Mutating a nanobody against a ParB N-terminal domain-containing protein

The target was a ParB N-terminal domain-containing protein from an Alphaproteobacteria bacterium.

Target sequence: MVMEAEDFKIDDIYVPVKLKKSFEEANVEKFTDLLMADEQLAPVLIRKDPKKGFVLVKGVHRLEACREVGDVTIKGFLVQARLL

Starting nanobody, numbered sequentially rather than by an antibody scheme: DVQLVESGGGLVQPGGSLRLSCAASGRAISDYAMGWFRQAPGKAREFVVAITIRGRTYDAVSLEGRFTISRDNAKNTVYLQINSLRPEDTAVYYCASRQRPSGESVLTPEGFDYWGQGTLVTVSS

Predicted structure:
């Protein structure tokens, strides 16, 4: 079984408070430097929630780095909630 | 959409300095990564500098740090400071903004969506 990364609109992704608490600016800068060196980033993990829509499971620093360089979408794997 | 208008180009002597401006309208530049590119006659448009949404800057290594980008979000304007001008810096300079899907290079013209008309910088010998 091969998971396929999909494009998700960054503005459609809800970022849970738990991930915001673990946010570190230096980690965003690391990924931003990689993007500016034309490196690919690993896709983020996203789940679908009945009320919130798409919810970030993992990759808050990658999400913010993509936003920082002006991307409007990000590559992500859609995962099941119980895998959290 | 954002509209971009460059200004400040002109004739300068080698070793001089010049500050270019890029006035934006239609949308706030605080939401965009912005860049400067240049194109000499007969050459491809090339990357000069970029600034991220939070203000981190990146420049072409070949330009030896002589080019500095900055932004003033209150004036909706991006600047390019060019120091130690050389005759090979003669080119049309373009301001650009980026709203591309992920995976598009941020160092090439193809990675930018909106462009100004350009402003000519001529460095006379």
């Amino acid at each position: 079984m091969v998971m396929e990364a999909e494009d998700f609109k960054i503005d459609d992704i809800y970022v849970p408070v738990k991930l915001k608490k673990s946010f570190e600016e230096a980690n965003v800068e690391k990924f931003t430097d990689l993007l500016m060196a034309d490196e690919q980033l690993a896709p983020v993990l996203i789940r679908k929630d009945p009320k919130k829509g798409f919810v970030l499971v993992k990759g808050v620093h990658r999400l913010e780095a993509c936003r920082e360089v002006g991307d409007v979408t990000i590559k992500g794997f859609l995962v099941q909630a119980r895998l959290l | 959409d954002v509209q971009l208008v460059e200004s400040g180009g002109g004739l300068v002597q080698p070793g001089g300095s010049l500050r270019l401006s890029c006035a934006a309208s239609g949308r706030a530049i605080s939401d965009y990564a912005m860049g400067w590119f240049r194109q000499a006659p007969g050459k491809a448009r090339e990357f000069v500098v970029a600034i991220t949404i939070r203000g981190r800057t990146y420049d072409a290594v070949s330009l030896e740090g002589r080019f500095t980008i900055s932004r003033d979000n209150a004036k909706n304007t991006v600047y390019l400071q060019i120091n130690s001008l050389r005759p090979e810096d003669t080119a049309v300079y373009y301001c650009a903004s980026r709203q591309r899907p992920s995976g598009e290079s941020v160092l090439t013209p193809e990675g930018f969506d909106y462009w100004g008309q350009g402003t000519l910088v001529t460095v006379s010998s």

All structures, and the effect of every mutation, came from computed predictions rather than measurements.

The first design carried R98K in CDR3. The nanobody's R98 had formed a salt bridge with target D71 and a hydrogen bond to the backbone of target V69. The calculation disfavored the mutation, and the starting nanobody remained the parent sequence, the base for further changes. The new complex could not be placed reliably. Lysine kept the positive charge, so arginine's reach or its broad hydrogen-bonding head may have mattered.

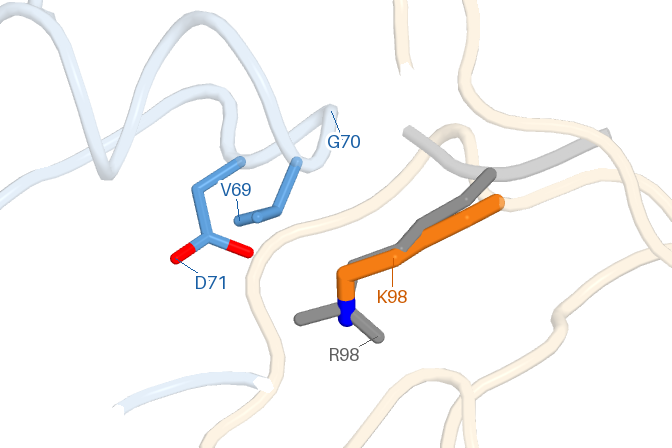
R98K beside target V69, G70 and D71, with the old side chain in gray, the new one in orange and target residues in blue. Dashes in these pictures mark polar contacts in a single prediction; the description keeps to bonds found in a majority of the models.

R98L put a hydrophobic side chain in place of the same arginine, the partner of target V69 and D71. Computed binding went down, and R98 stayed. This model was also too uncertain to read for contacts, but a leucine side chain could have supplied neither the salt bridge nor the hydrogen bond.

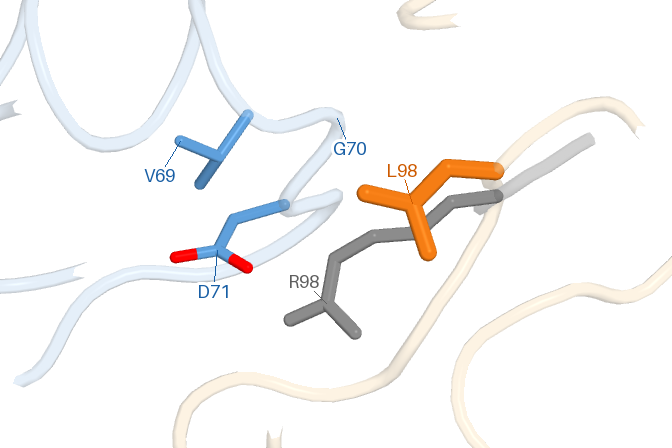
R98L with target V69, G70 and D71.

In CDR1, A33M lengthened an alanine that had rested against target V69. This design was favored by the calculation and became the parent sequence. M33 reached both M36 and V69 of the target, while the nanobody's V106 left target V69 and gained a backbone hydrogen bond to target D38. The flexible methionine probably filled hydrophobic space that alanine had left open.

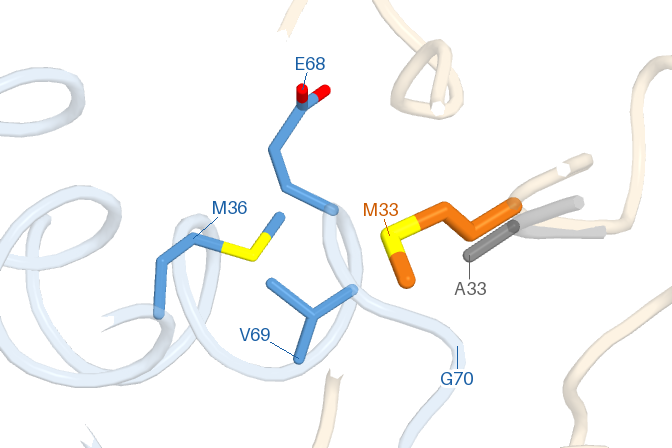
A33M near target M36, E68, V69 and G70.

Next came S105N in CDR3, where the serine had hydrogen-bonded to target D38. Computed binding was essentially unchanged, so the parent sequence kept its serine. N105 met target D38 through a backbone hydrogen bond. The nanobody's V106 lost its own bond to that aspartate, and its S102 gained one to target T73, an exchange that may have evened out.

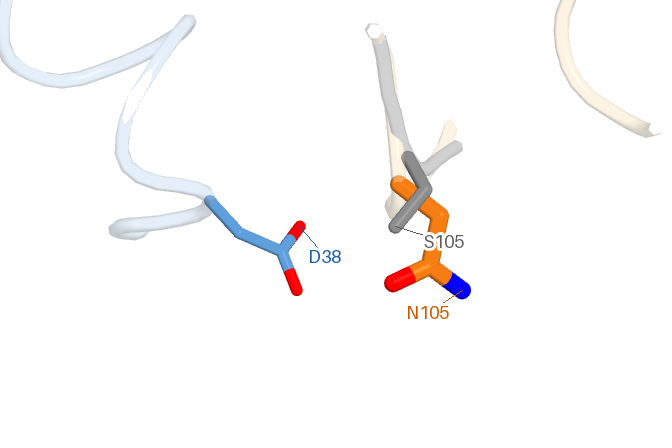
S105N next to target D38.

Q99S/L107F changed two CDR3 residues: Q99 had lain against target V72, and L107 against target M36. The pair was disfavored by the calculation and dropped. S99 only grazed target G70 and V72, whereas F107 contacted target M36 and D38. Elsewhere in the nanobody, V106 regained target V69 but lost its bond to target D38, and R54 no longer packed against target E64. Thinner packing at position 99 was a plausible cause, though neither mutation was tested alone.

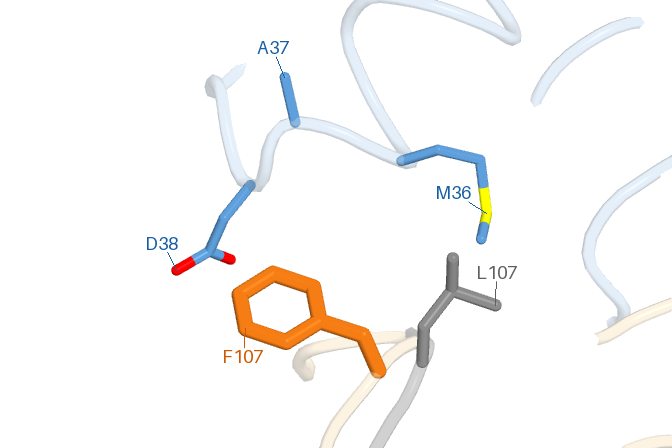
L107F, from Q99S/L107F, with target M36, A37 and D38.

R98K was then made in the parent sequence containing M33, where the arginine still engaged target D71 and the V69 backbone. Computed binding fell, and the mutation was not kept. K98 made the same kinds of contact as arginine, so these did not explain the result. Farther off, the nanobody's P101 gained contact with target V72 and its R54 lost a backbone hydrogen bond to target E68, hinting at a shift in fit.

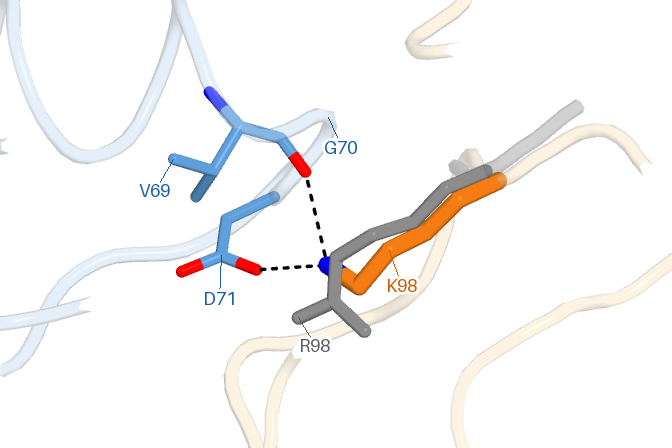
R98K in the M33 background, with target V69, G70 and D71.

M33F placed an aromatic ring where methionine had touched target M36 and V69. The calculation showed no clear preference, and M33 stayed. F33 covered the same target residues, while the nanobody's V106 traded its bond to target D38 for contact with target V69. Either large nonpolar side chain seemed able to serve this patch.

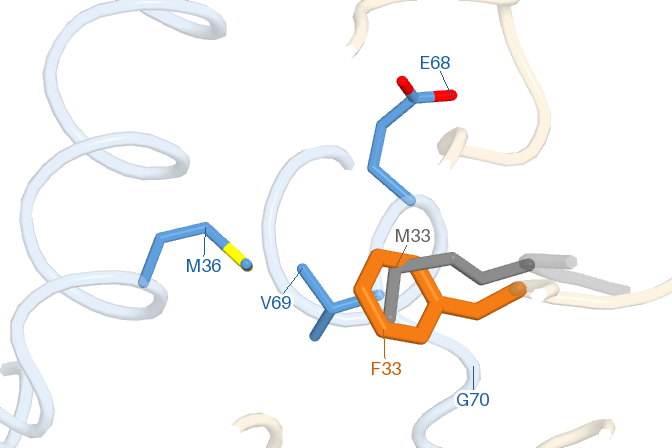
M33F beside target M36, E68, V69 and G70.

The next design was Y58E/L107Y. Y58, in CDR2, had lain against target T32 and M36 and hydrogen-bonded to target D33, and L107 had touched the same methionine. Computed binding dropped sharply, and both mutations were discarded. No dependable binding geometry emerged. Replacing a ring with a negative charge near target D33 could have been costly, but its effect could not be separated from that of L107Y.

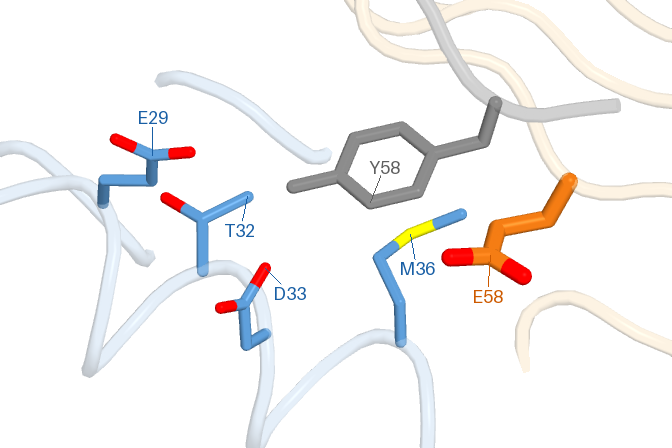
Y58E, from Y58E/L107Y, with target E29, T32, D33 and M36.

T52D replaced a CDR2 threonine that had both packed against and hydrogen-bonded to target E68. The calculation strongly disfavored it, leaving the parent sequence as it was. The new contacts could not be assigned with confidence. Repulsion was the likely problem, since a hydroxyl able to donate a hydrogen bond to the glutamate had become another carboxylate.

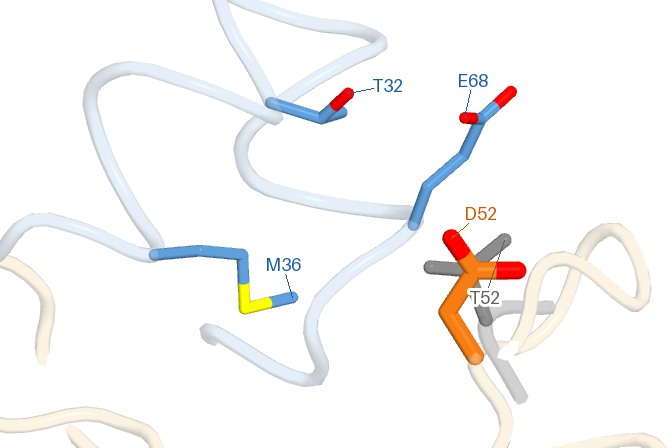
T52D near target T32, M36 and E68.

Also in CDR2, R54Y replaced an arginine that had formed salt bridges with target E25, E64 and E68. It had also packed against target F23, E64 and E68 and made a backbone hydrogen bond to the last. Computed binding went up, and Y54 joined M33 in the parent sequence. The tyrosine lay against target E64 and E68 and hydrogen-bonded to E64. Meanwhile the nanobody's R56 gave up its salt bridge with target D33 to pair with and pack against target E68. The ring may have fitted the glutamate side chains well while R56 took over balancing their charge.

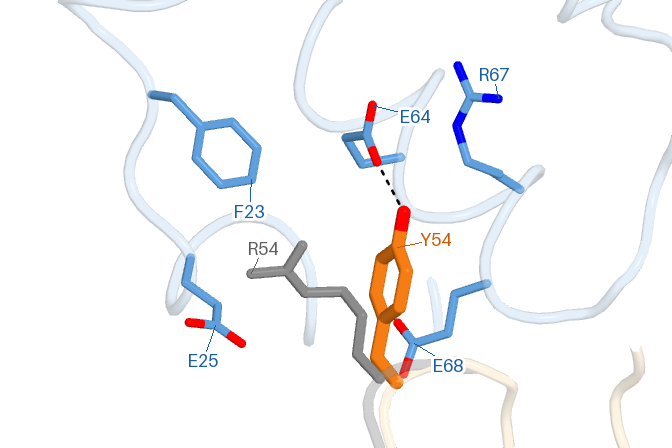
R54Y among target F23, E25, E64, R67 and E68.

R56M/L107I followed. The nanobody's R56 had touched target E29 and E68, forming a salt bridge with the latter, and its L107 had contacted target M36. This design was heavily disfavored by the calculation and set aside. Its placement on the target was uncertain. Losing a positive charge on an acidic surface, with R54 already gone, was a reasonable explanation, although L107I may have contributed.

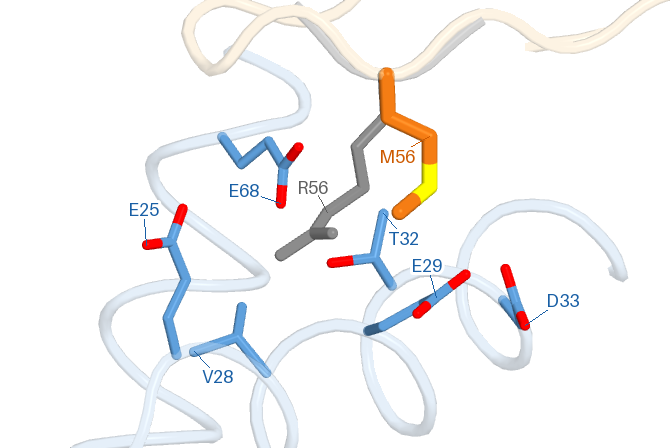
R56M, from R56M/L107I, laid onto the parent sequence's pose with target E25, E29, D33 and E68.

I53V shortened a CDR2 residue that had leaned on target E68 and shared a backbone-to-backbone hydrogen bond with it. Computed binding declined, so I53 was retained. Valine preserved both interactions, and the contacts offered no explanation.

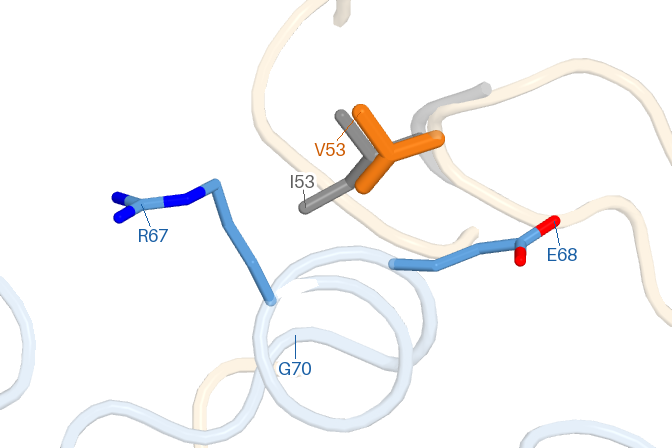
I53V with target R67, E68 and G70.

S105N/V106I altered neighbors in CDR3. S105 had hydrogen-bonded to target D38, and V106 had touched target M36 and made a backbone hydrogen bond to target D38. The calculation favored the pair, and both entered the parent sequence. N105 made a backbone hydrogen bond to target D38, while I106 lost that bond but spread across target L35, M36 and V69. Because S105N alone had been neutral in an earlier background, fuller hydrophobic packing by isoleucine was the likelier cause, though a joint effect remained possible.

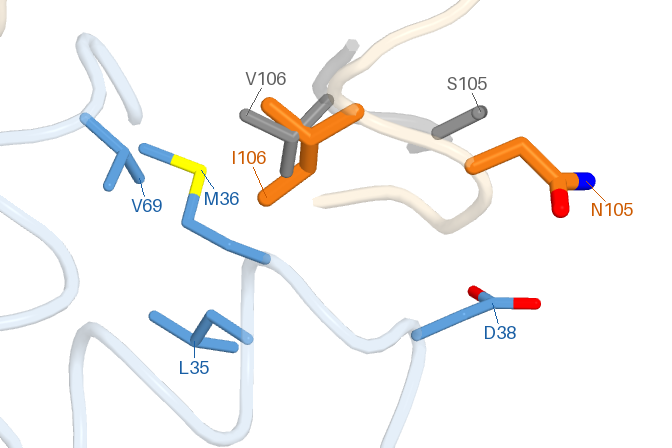
S105N/V106I with target L35, M36, D38 and V69.

M33Y/S102R combined changes in CDR1 and CDR3. M33 had covered target M36 and V69, and S102 had touched target D71 and made a backbone hydrogen bond to target T73. Computed binding went far down, and neither was kept. R102 retained the serine's contacts, adding a salt bridge with target D71 and packing against target I74. However, Y33 touched only target V69, and the nanobody's N105 lost its bond to target D38. As phenylalanine had been tolerated at position 33, the tyrosine hydroxyl may have suited the hydrophobic patch poorly, but S102R could not be ruled out.

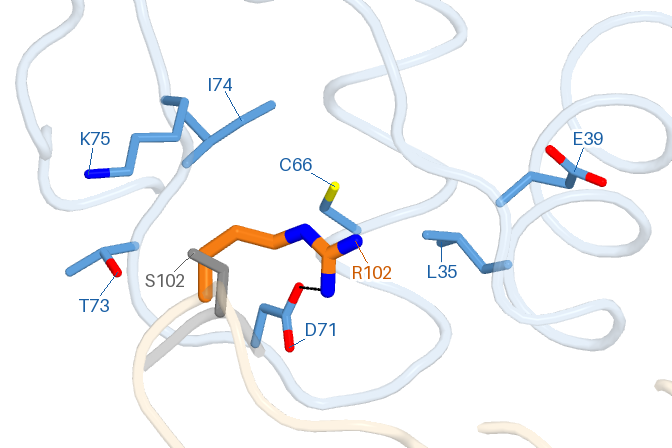
S102R, from M33Y/S102R, amid target residues including D71, T73 and I74.

Y58L exchanged the nanobody tyrosine that had stretched along target T32, D33 and M36 and hydrogen-bonded to D33. The mutation was strongly disfavored by the calculation, and Y58 stayed. Leucine reached only target M36. Hydrophobic character alone was apparently no substitute for the ring's breadth and its hydroxyl.

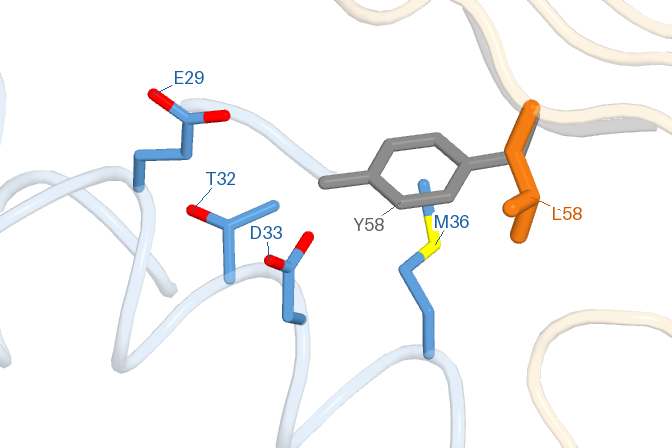
Y58L beside target E29, T32, D33 and M36.

Y58Q/P101D changed the same tyrosine, the partner of target T32, D33 and M36, along with a CDR3 proline that had only skimmed target D71, V72 and T73. Computed binding decreased, and the parent sequence stood. Q58 kept only the contact with target M36, and D101 remained as peripheral as the proline. The missing ring, a looser loop or an added acid near target D71 could each have played a part.

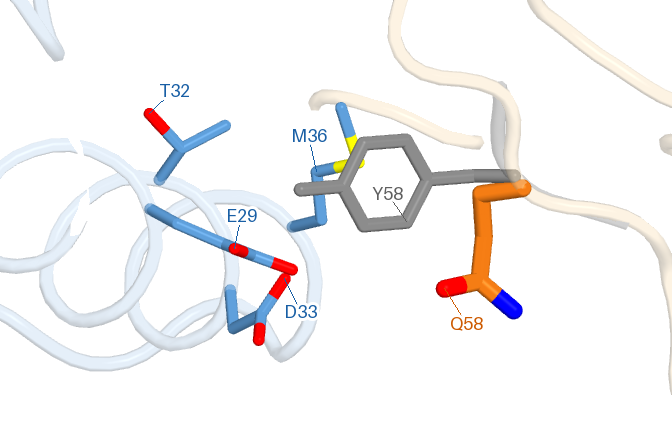
Y58Q, from Y58Q/P101D, with target E29, T32, D33 and M36.

P101L changed that proline alone, at the fringe of target D71, V72 and T73. The calculation disfavored it, and P101 was kept. Leucine made similarly faint contact, and the nanobody's neighboring S102 stopped packing against target D71. Proline's rigidity may have helped hold CDR3 in shape.

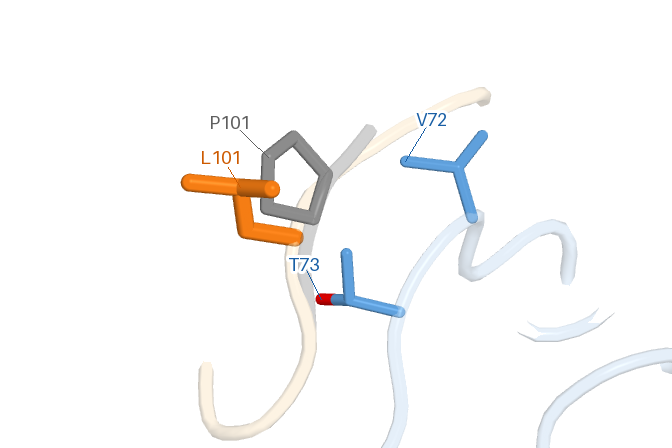
P101L near target V72 and T73.

N105R replaced the CDR3 asparagine that had made a backbone hydrogen bond to target D38. Computed binding held about level, so N105 remained. Despite its opposite charge, the arginine merely brushed target D38, while the nanobody's S102 gained a hydrogen bond to target T73. Side-chain identity seemed to matter little here.

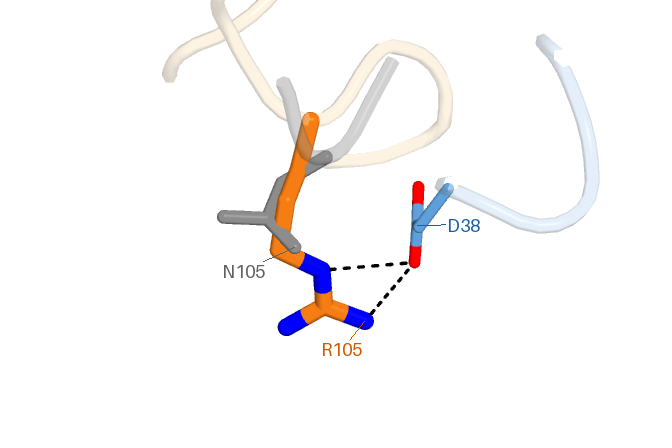
N105R next to target D38.

The best design overall was A33M/R54Y/S105N/V106I. Its computed binding was far above that of the starting nanobody, and its interface was predicted with confidence.

Final sequence: DVQLVESGGGLVQPGGSLRLSCAASGRAISDYMMGWFRQAPGKAREFVVAITIYGRTYDAVSLEGRFTISRDNAKNTVYLQINSLRPEDTAVYYCASRQRPSGENILTPEGFDYWGQGTLVTVSS

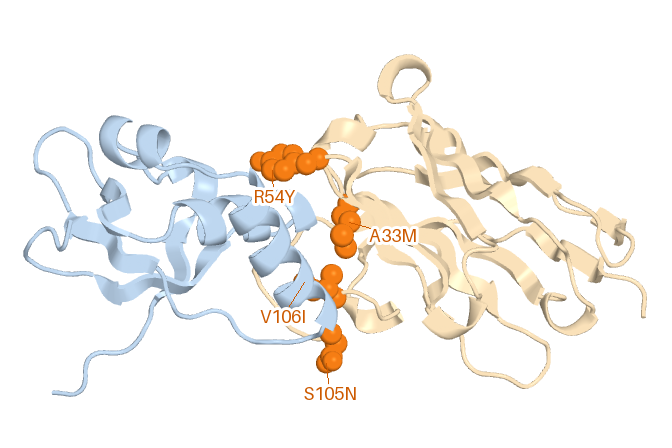
The final complex, with the target in pale blue, the nanobody in pale orange and the side chains that differ from the start as orange spheres.

Taken together, the predictions favored a binder that covered the target's hydrophobic patch of L35, M36 and V69 with substantial nonpolar side chains: methionine or phenylalanine at nanobody position 33, isoleucine at 106 and the original leucine at 107. Against the acidic helical surface, they favored a CDR2 with T52 and I53 on target E68, a tyrosine at 54 bonded to target E64, an arginine at 56 paired with target E25 and E68, and a tyrosine at 58 spanning target T32, D33 and M36. In CDR3 they preferred arginine at 98, for target D71 and the V69 backbone, and proline at 101, within a stretch where R100 and S102 made backbone hydrogen bonds along target G70 to T73. Position 105 accepted serine, asparagine or arginine.

The predictions argued against an acid at nanobody position 52, valine at 53, loss of the ring at 58, lysine or leucine at 98, and leucine at 101. Q99S, R56M, M33Y, S102R, P101D and the replacements of L107 were disfavored only in paired mutations, so their individual costs remained unknown.